# Designing a nanobody against an NTF2 fold immunity protein

The target is an NTF2 fold immunity protein from Pseudomonas, or possibly one domain of it. The site is a helical surface beside a loop.

Target sequence: MKTETSKQVLIDFLTRMHHWEDAFYHKQEELDENGEDDSETVKEYKKQLEAIFEEFTINDSKNSERIIDMGCTFPTTYNPNDKIIPVEINDNEAVYLVEQSTGFKSTFRFTLTKSKETWFILKKERLTHNTTWARSTI

Starting nanobody: EVQLVESGGGLVQPGGSLRLSCTASGMIFEILAMGWYRQAPGNQRELAATIYGSGRTEYADSVKGRFTISRDKNTVYLQMNSLKPEDTAVYYCHLFAYLSDTYAQDYWGQGTQVTVSS

Modelled complex:
């Protein structure tokens, strides 16, 4: 942890989100199949998501939209099996591309920053149709 | 092929302690996450504790402060203190790992019963 690399932090985030997304999707599917209300499940999973974001992301209102709109898909948005390509890595900033292998097959660009010896995700961007980068909900 | 060998479950009174262990054997290229999920009767399997490749840990809110996860190479340990009846469940060892350098997958143990009852 104290000596972890920016790549390892990104992989841990992708791994946690992958399992969170999978669990939430399947739990909602189960409740829907049983005709059950999902309000308690949404509260529980929101708390889990808030904890992940607090640990891994810079505390910024721009980074909290996923907590408000918790939609999940199958296949999951995040998968650590996706190709991770370093773009620029220095002492205080690291930039990686993550190429989704499933789903919409988007290319994301993650920018991580070091704060108090710990790496955090500063922002996520998505490669648009016009080959430009647009801010993407984390 | 990977095998997960679990041990340490059993019956204990409320307030007691148990220590679970799980060893992953086989050809493993890189471990991304290892830990335990638990499933009580009638419920979905849910996270109890996981340790990640970086050494970062994650706990369910219901076990924070009472459970401690640690890892030594391919063996993960869960120290469970101050056990409560609601901790009663089958605890499944979970491994998320590359077996080769190409694809990471989830692997599950057979499960070990933990029963907390007076």
């Amino acid at each position: 942890m104290k000596t972890e690399t920016s790549k390892q932090v990104l992989i841990d985030f992708l791994t946690r989100m992958h399992h969170w997304e999978d669990a939430f999707y399947h739990k909602q599917e189960e409740l829907d199949e049983n005709g059950e209300d999902d309000s308690e499940t949404v509260k529980e999973y929101k708390k889990q998501l808030e904890a992940i974001f607090e640990e891994f992301t810079i505390n910024d209102s721009k980074n909290s939209e996923r907590i408000i709109d918790m939609g999940c898909t199958f296949p999951t948005t995040y998968n650590p099996n996706d190709k991770i390509i370093p773009v620029e890595i220095n002492d205080n900033e690291a930039v990686y591309l993550v190429e989704q292998s499933t789903g919409f097959k988007s290319t994301f660009r993650f920018t991580l920053t070091k704060s108090k010896e710990t790496w955090f995700i500063l922002k996520k961007e998505r490669l648009t149709h016009n080959t430009t980068w647009a801010r993407s909900t984390i | 092929e990977v095998q997960l060998v679990e041990s340490g479950g059993g019956l204990v009174q409320p307030g007691g302690s148990l220590r679970l262990s799980c060893t992953a054997s086989g050809m493993i290229f890189e471990i991304l996450a290892m830990g335990w999920y638990r499933q009580a009767p009638g419920n979905q399997r849910e996270l109890a504790a996981t340790i990640y490749g970086s050494g970062r840990t994650e706990y369910a809110d219901s076990v924070k402060g009472r459970f401690t996860i640690s890892r030594d190479k391919n063996t993960v340990y869960l120290q469970m203190n101050s056990l409560k009846p609601e901790d009663t469940a089958v605890y499944y060892c979970h491994l998320f790992a590359y077996l080769s350098d190409t694809y990471a997958q989830d692997y599950w143990g057979q499960g070990t019963q933990v029963t907390v009852s007076s």

Numbering runs sequentially along each chain. Initially, the binder's CDR2 meets target helix residues including T15 and R16, CDR3 reaches H19 and loop residues P80 and N81, and CDR1 also rests on P80.

All structures and binding outcomes here are computed, with nothing measured in the lab. Mutations are always in the binder, and each mutant is compared with the parent sequence, the best design so far.

## Y52→F

In CDR2, Y52 lies against target T15 and R16. Carrying Y52→F, the binder is predicted to bind less well than the parent sequence, and no reliable pose emerges. Only a hydroxyl is removed, so that group may help in this setting.

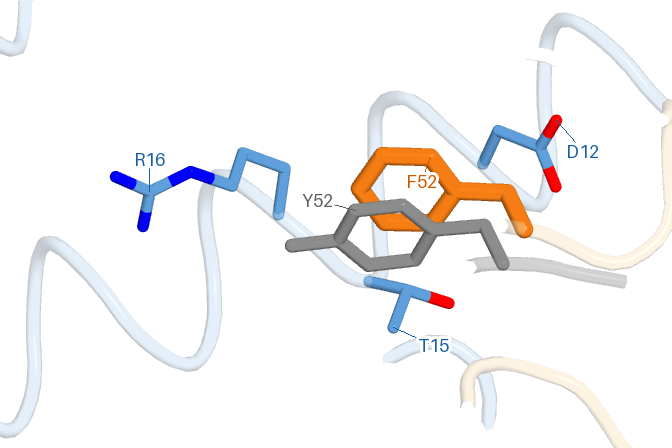
Y52→F near target D12, T15 and R16, with the old side chain gray, the new one orange and target residues blue. Throughout, dashed lines are the polar contacts of just the one model drawn; the text goes by what most predictions agree on, which may be fewer bonds.

## H94→Y

H94 in CDR3 rests on target H19. For H94→Y, the computed verdict is strongly unfavorable. The mutant cannot be placed with confidence, perhaps because the larger ring crowds the interface.

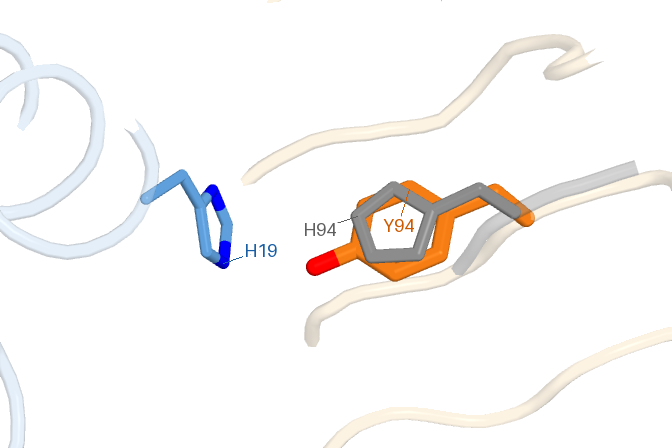
H94→Y beside target H19.

## A33→M/Y52→F/R56→Y

A33 in CDR1 grazes target T15. In CDR2, Y52 contacts target T15 and R16, while R56 forms salt bridges with target E4 and E55. When A33→M/Y52→F/R56→Y is introduced, predicted binding improves, and this becomes the parent sequence.

The pose shifts. M33 lies against target T15 and H19, F52 spans T15, R16 and H19, and Y56 trades the salt bridges for contact with R16. Binder E30 and E58 gain hydrogen bonds to target Q8 and H19, respectively. Broader nonpolar coverage of the helix may explain the gain, though no single mutation can be credited.

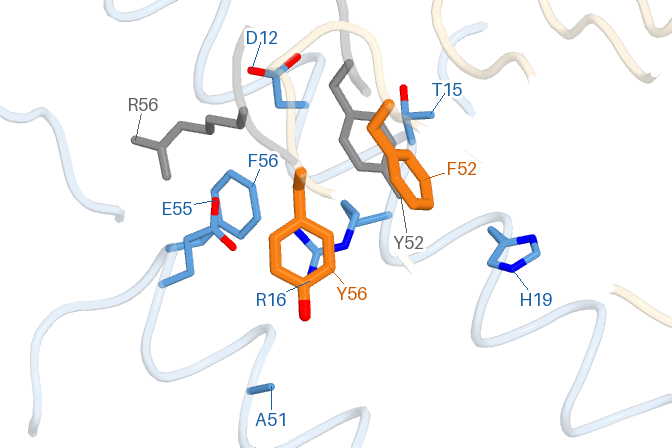
R56→Y and Y52→F near target T15, R16, H19 and E55.

## M33→S/F96→M/Y98→F

M33 covers target T15 and H19. In CDR3, F96 contacts target T15, H18 and P80, while Y98 touches I11 and P80 and hydrogen-bonds to the P80 backbone. With M33→S/F96→M/Y98→F, modelled association seems to deteriorate sharply, leaving no dependable pose. Losing nonpolar bulk, a ring and a hydroxyl together probably undermines the central contacts.

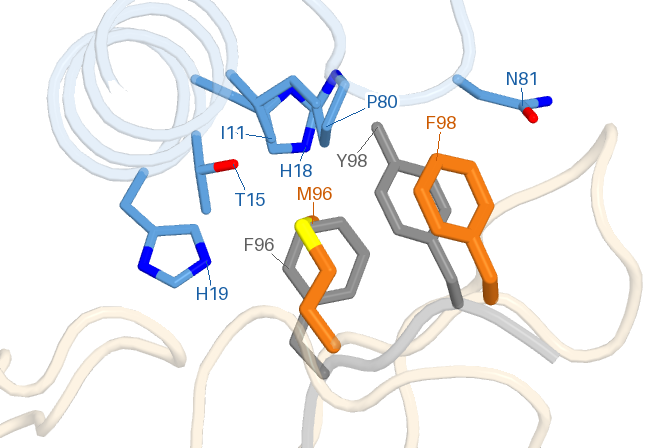
F96→M and Y98→F near target I11, T15, H18 and P80.

## E58→K

E58 in CDR2 hydrogen-bonds to target H19. It would seem that E58→K leaves predicted affinity far lower. The pose is uncertain, but lysine cannot accept a hydrogen bond, and its positive charge may be unwelcome near target R16.

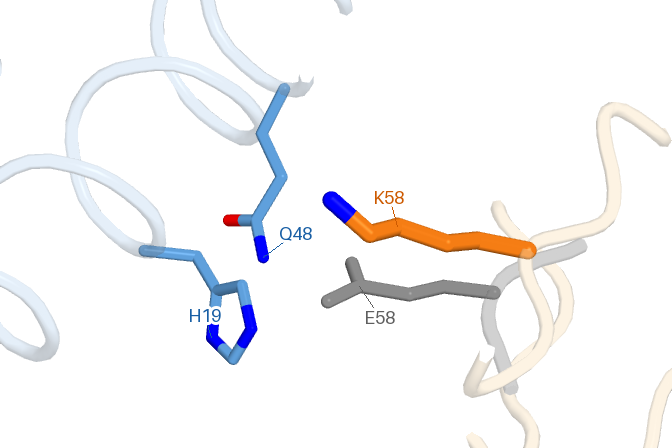
E58→K near target H19 and Q48.

## E30→P/Y103→M

Binder E30, in CDR1, hydrogen-bonds to target Q8, and Y103 in CDR3 brushes target N81. Carrying E30→P/Y103→M, the binder is impaired in predicted binding. M103 still brushes N81, while P30 makes no lasting contact. The lost hydrogen bond, proline's backbone constraint or the missing ring could each contribute.

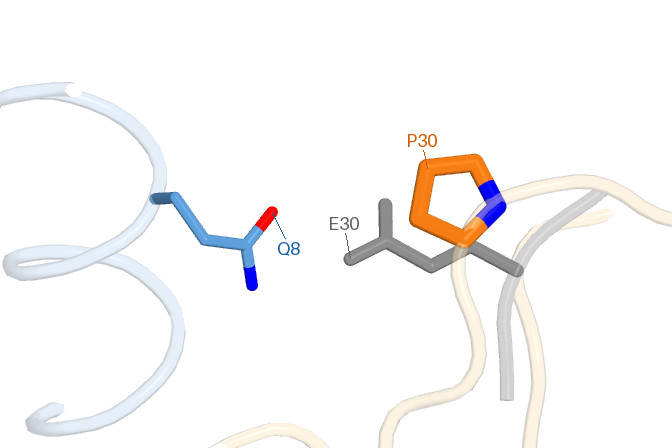
E30→P beside target Q8.

## Y56→N/Y98→L

Y56 leans on target R16, and Y98 holds target I11 and P80. For Y56→N/Y98→L, the predicted verdict is very unfavorable, with no convincing pose. Both replacements offer less surface, and leucine's side chain cannot hydrogen-bond, which may explain the loss.

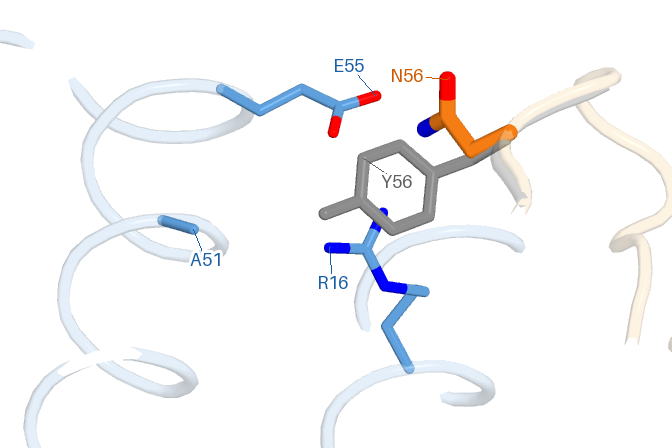
Y56→N overlaid on the parent pose, near target R16, A51 and E55.

## D101→E

D101 in CDR3 has no stable target contact. When D101→E enters the parent sequence, computed binding declines. E101 finds no partner either, but the pose shifts. Framework Q44 gains hydrogen bonds to target K27 and E30, while binder E30, F52 and Y56 lose their respective contacts with target Q8, H19 and R16. The longer side chain may act indirectly, through loop shape.

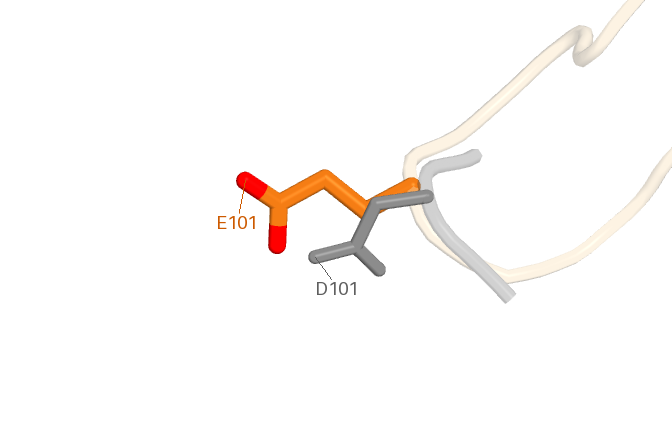
D101→E, with no target residue close enough to draw.

## E30→A/F52→N/Y98→I

Binder E30 bonds to target Q8, F52 covers T15, R16 and H19, and Y98 contacts I11 and P80. With E30→A/F52→N/Y98→I, predicted association seems to weaken greatly. No trustworthy pose remains, plausibly because two contact rings and a hydrogen-bonding carboxylate disappear at once.

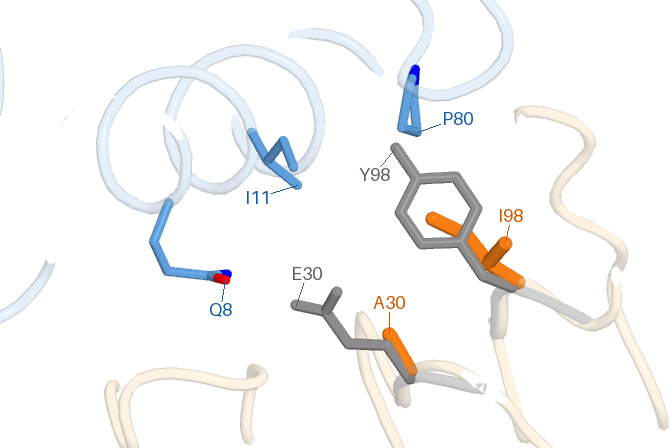
Y98→I and E30→A overlaid on the parent pose, near target Q8, I11 and P80.

## E30→L/D101→E/T102→G

Binder E30 bonds to target Q8; in CDR3, D101 has no steady partner and T102 skims target N81. It would seem that E30→L/D101→E/T102→G leaves predicted affinity higher, and all three are carried forward.

L30 only grazes target Q8, G102 lightly touches P80 and N81, and E101 forms a salt bridge with target K7. Since D101→E alone is unfavorable, its companions evidently matter. Perhaps glycine's flexibility lets the glutamate reach the lysine.

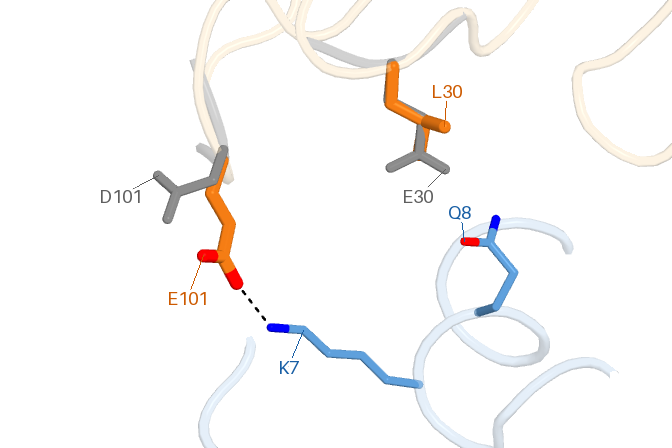
E30→L and D101→E near target K7 and Q8.

## F52→Q/G102→S/Y103→Q

F52 covers target T15, R16 and H19, while G102 and Y103 skim the target loop. Carrying F52→Q/G102→S/Y103→Q, the binder is expected to bind far less well. It adopts a different pose, with Q52 hydrogen-bonding to target T107 and the L127 backbone, and neither S102 nor Q103 keeping contact. Replacing two rings with amides may remove support for the original placement.

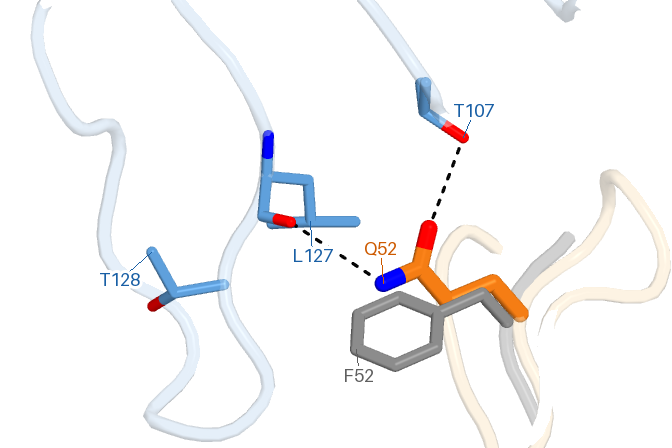
F52→Q near target T107, L127 and T128, with the parent overlaid on the mutant pose.

## L99→I

L99 in CDR3 makes no persistent target contact. For L99→I, the computed verdict is favorable, and I99 joins the parent sequence. It has no steady partner either, so the contacts do not explain the gain.

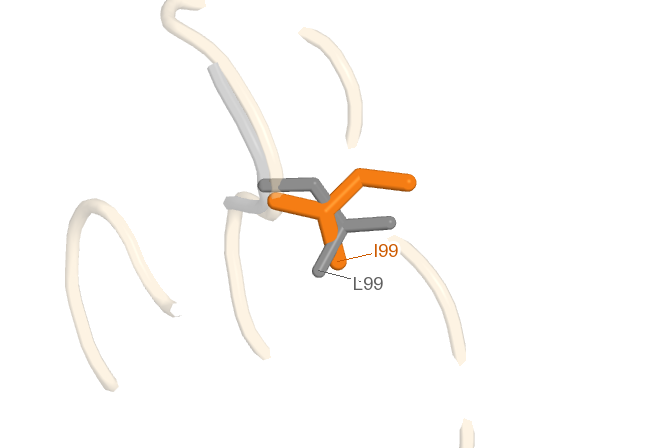
L99→I, with no target residue close enough to draw.

## S100→E/Y103→V

In CDR3, S100 lacks a steady contact and Y103 just reaches target N81. When S100→E/Y103→V is introduced, predicted binding falls steeply and the pose becomes unreliable. The added charge or the lost ring could be responsible.

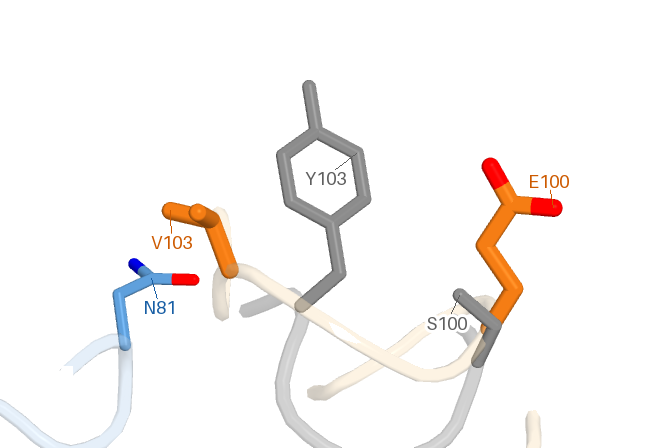
Y103→V and S100→E overlaid on the parent pose, near target N81.

## Y103→V

Here Y103, with its glancing contact to target N81, changes alone. With Y103→V, modelled association seems to deteriorate severely, again without a credible pose. Valine therefore does damage even without S100→E. So small a contact hardly explains this, and the tyrosine may instead support the shape of CDR3.

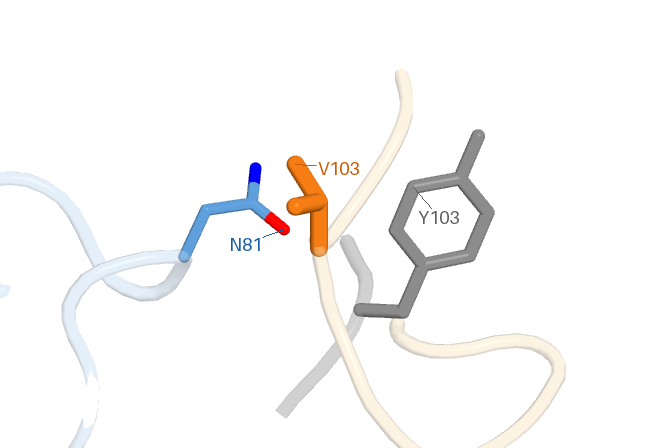
Y103→V overlaid on the parent pose, beside target N81.

## Y56→Q/Y98→T

Y56 rests on target R16, and Y98 on target I11 and P80. It would seem that Y56→Q/Y98→T leaves computed affinity much lower, with the placement unresolved. Both rings are gone, and threonine is probably too short for its hydroxyl to reach the P80 backbone.

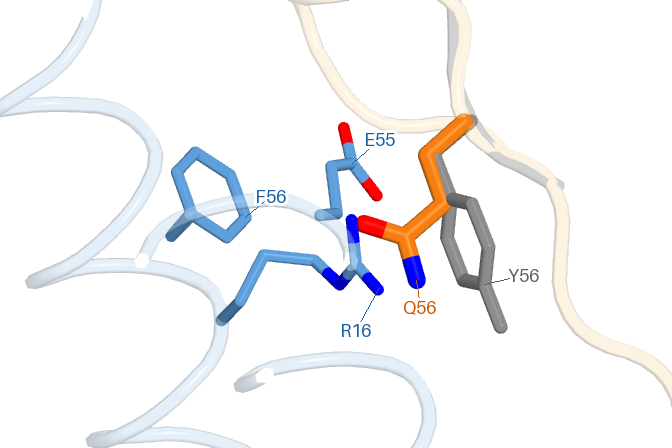
Y56→Q overlaid on the parent pose, near target R16, E55 and F56.

## L30→Q/G102→D

L30 grazes target Q8, and G102 skims target P80 and N81. Carrying L30→Q/G102→D, the binder is improved in predicted binding and becomes the parent sequence.

Q30 hydrogen-bonds to target Q8 and D102 lightly touches N81, although F96 loses target T15 and E101 loses its bridge to K7. The restored polar contact may help offset these losses, but neither mutation is tested alone.

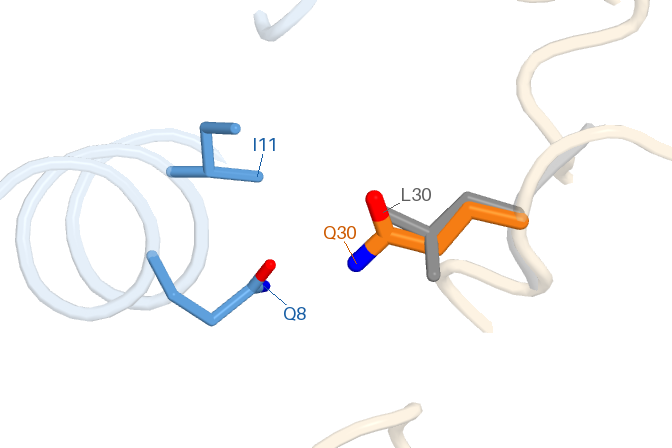
L30→Q near target Q8 and I11.

## F52→Y

F52 spans target T15, R16 and H19. When F52→Y is introduced, modelled binding declines. Y52 keeps T15 and R16 but misses H19, while binder M33 loses target T15 and E58 loses its bond to H19. The starting design prefers tyrosine, so the hydroxyl's value probably depends on the neighbors and the pose.

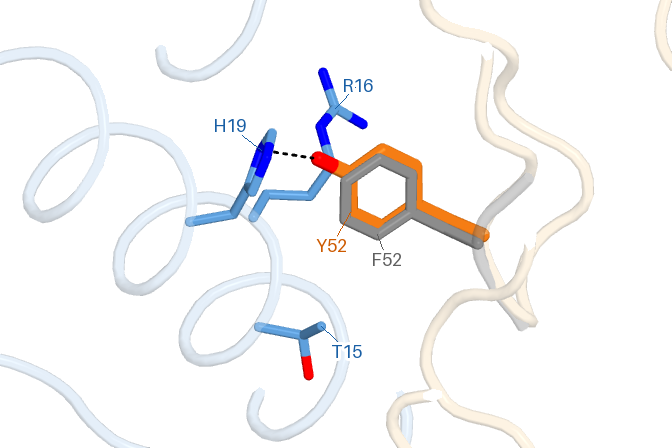
F52→Y near target T15, R16 and H19.

## The final design

The best design carries E30→Q/A33→M/Y52→F/R56→Y/L99→I/D101→E/T102→D. It is predicted to bind far better than the start, with a confidently modelled interface.

Final sequence: EVQLVESGGGLVQPGGSLRLSCTASGMIFQILMMGWYRQAPGNQRELAATIFGSGYTEYADSVKGRFTISRDKNTVYLQMNSLKPEDTAVYYCHLFAYISEDYAQDYWGQGTQVTVSS

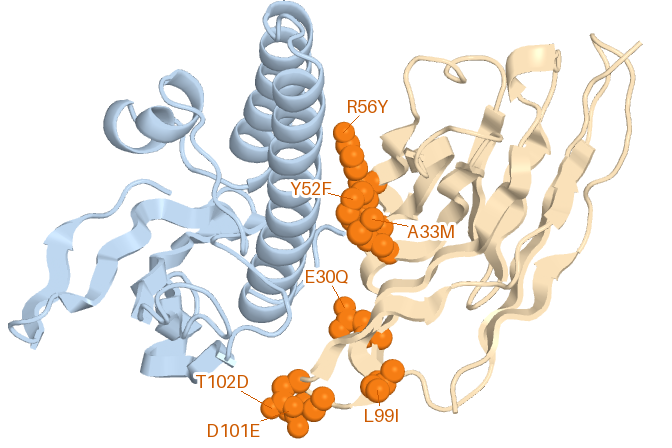
The final complex, with the target pale blue, the binder pale orange and side chains that differ from the start as orange spheres.

## What this target wants

The predictions favor nonpolar and aromatic coverage of target T15, R16 and H19, supplied together by binder M33, F52 and Y56. Phenylalanine at 52 is preferred only in this remodelled setting. Binder L32, F96 and Y98 surround target P80, with Y98 also bonding to its backbone. Every mutant lacking Y98 fares much worse, though each carries other mutations.

Around this core, the models favor a hydrogen-bonding side chain such as glutamine at binder position 30 for target Q8, and glutamate at 58 for target H19. They also prefer I99 and Y103, despite little or no direct contact. Salt bridges appear dispensable, since the final design has none.

The predictions argue against lysine at 58, tyrosine at 94, valine at 103, and exchanging several interface aromatics for smaller side chains at once.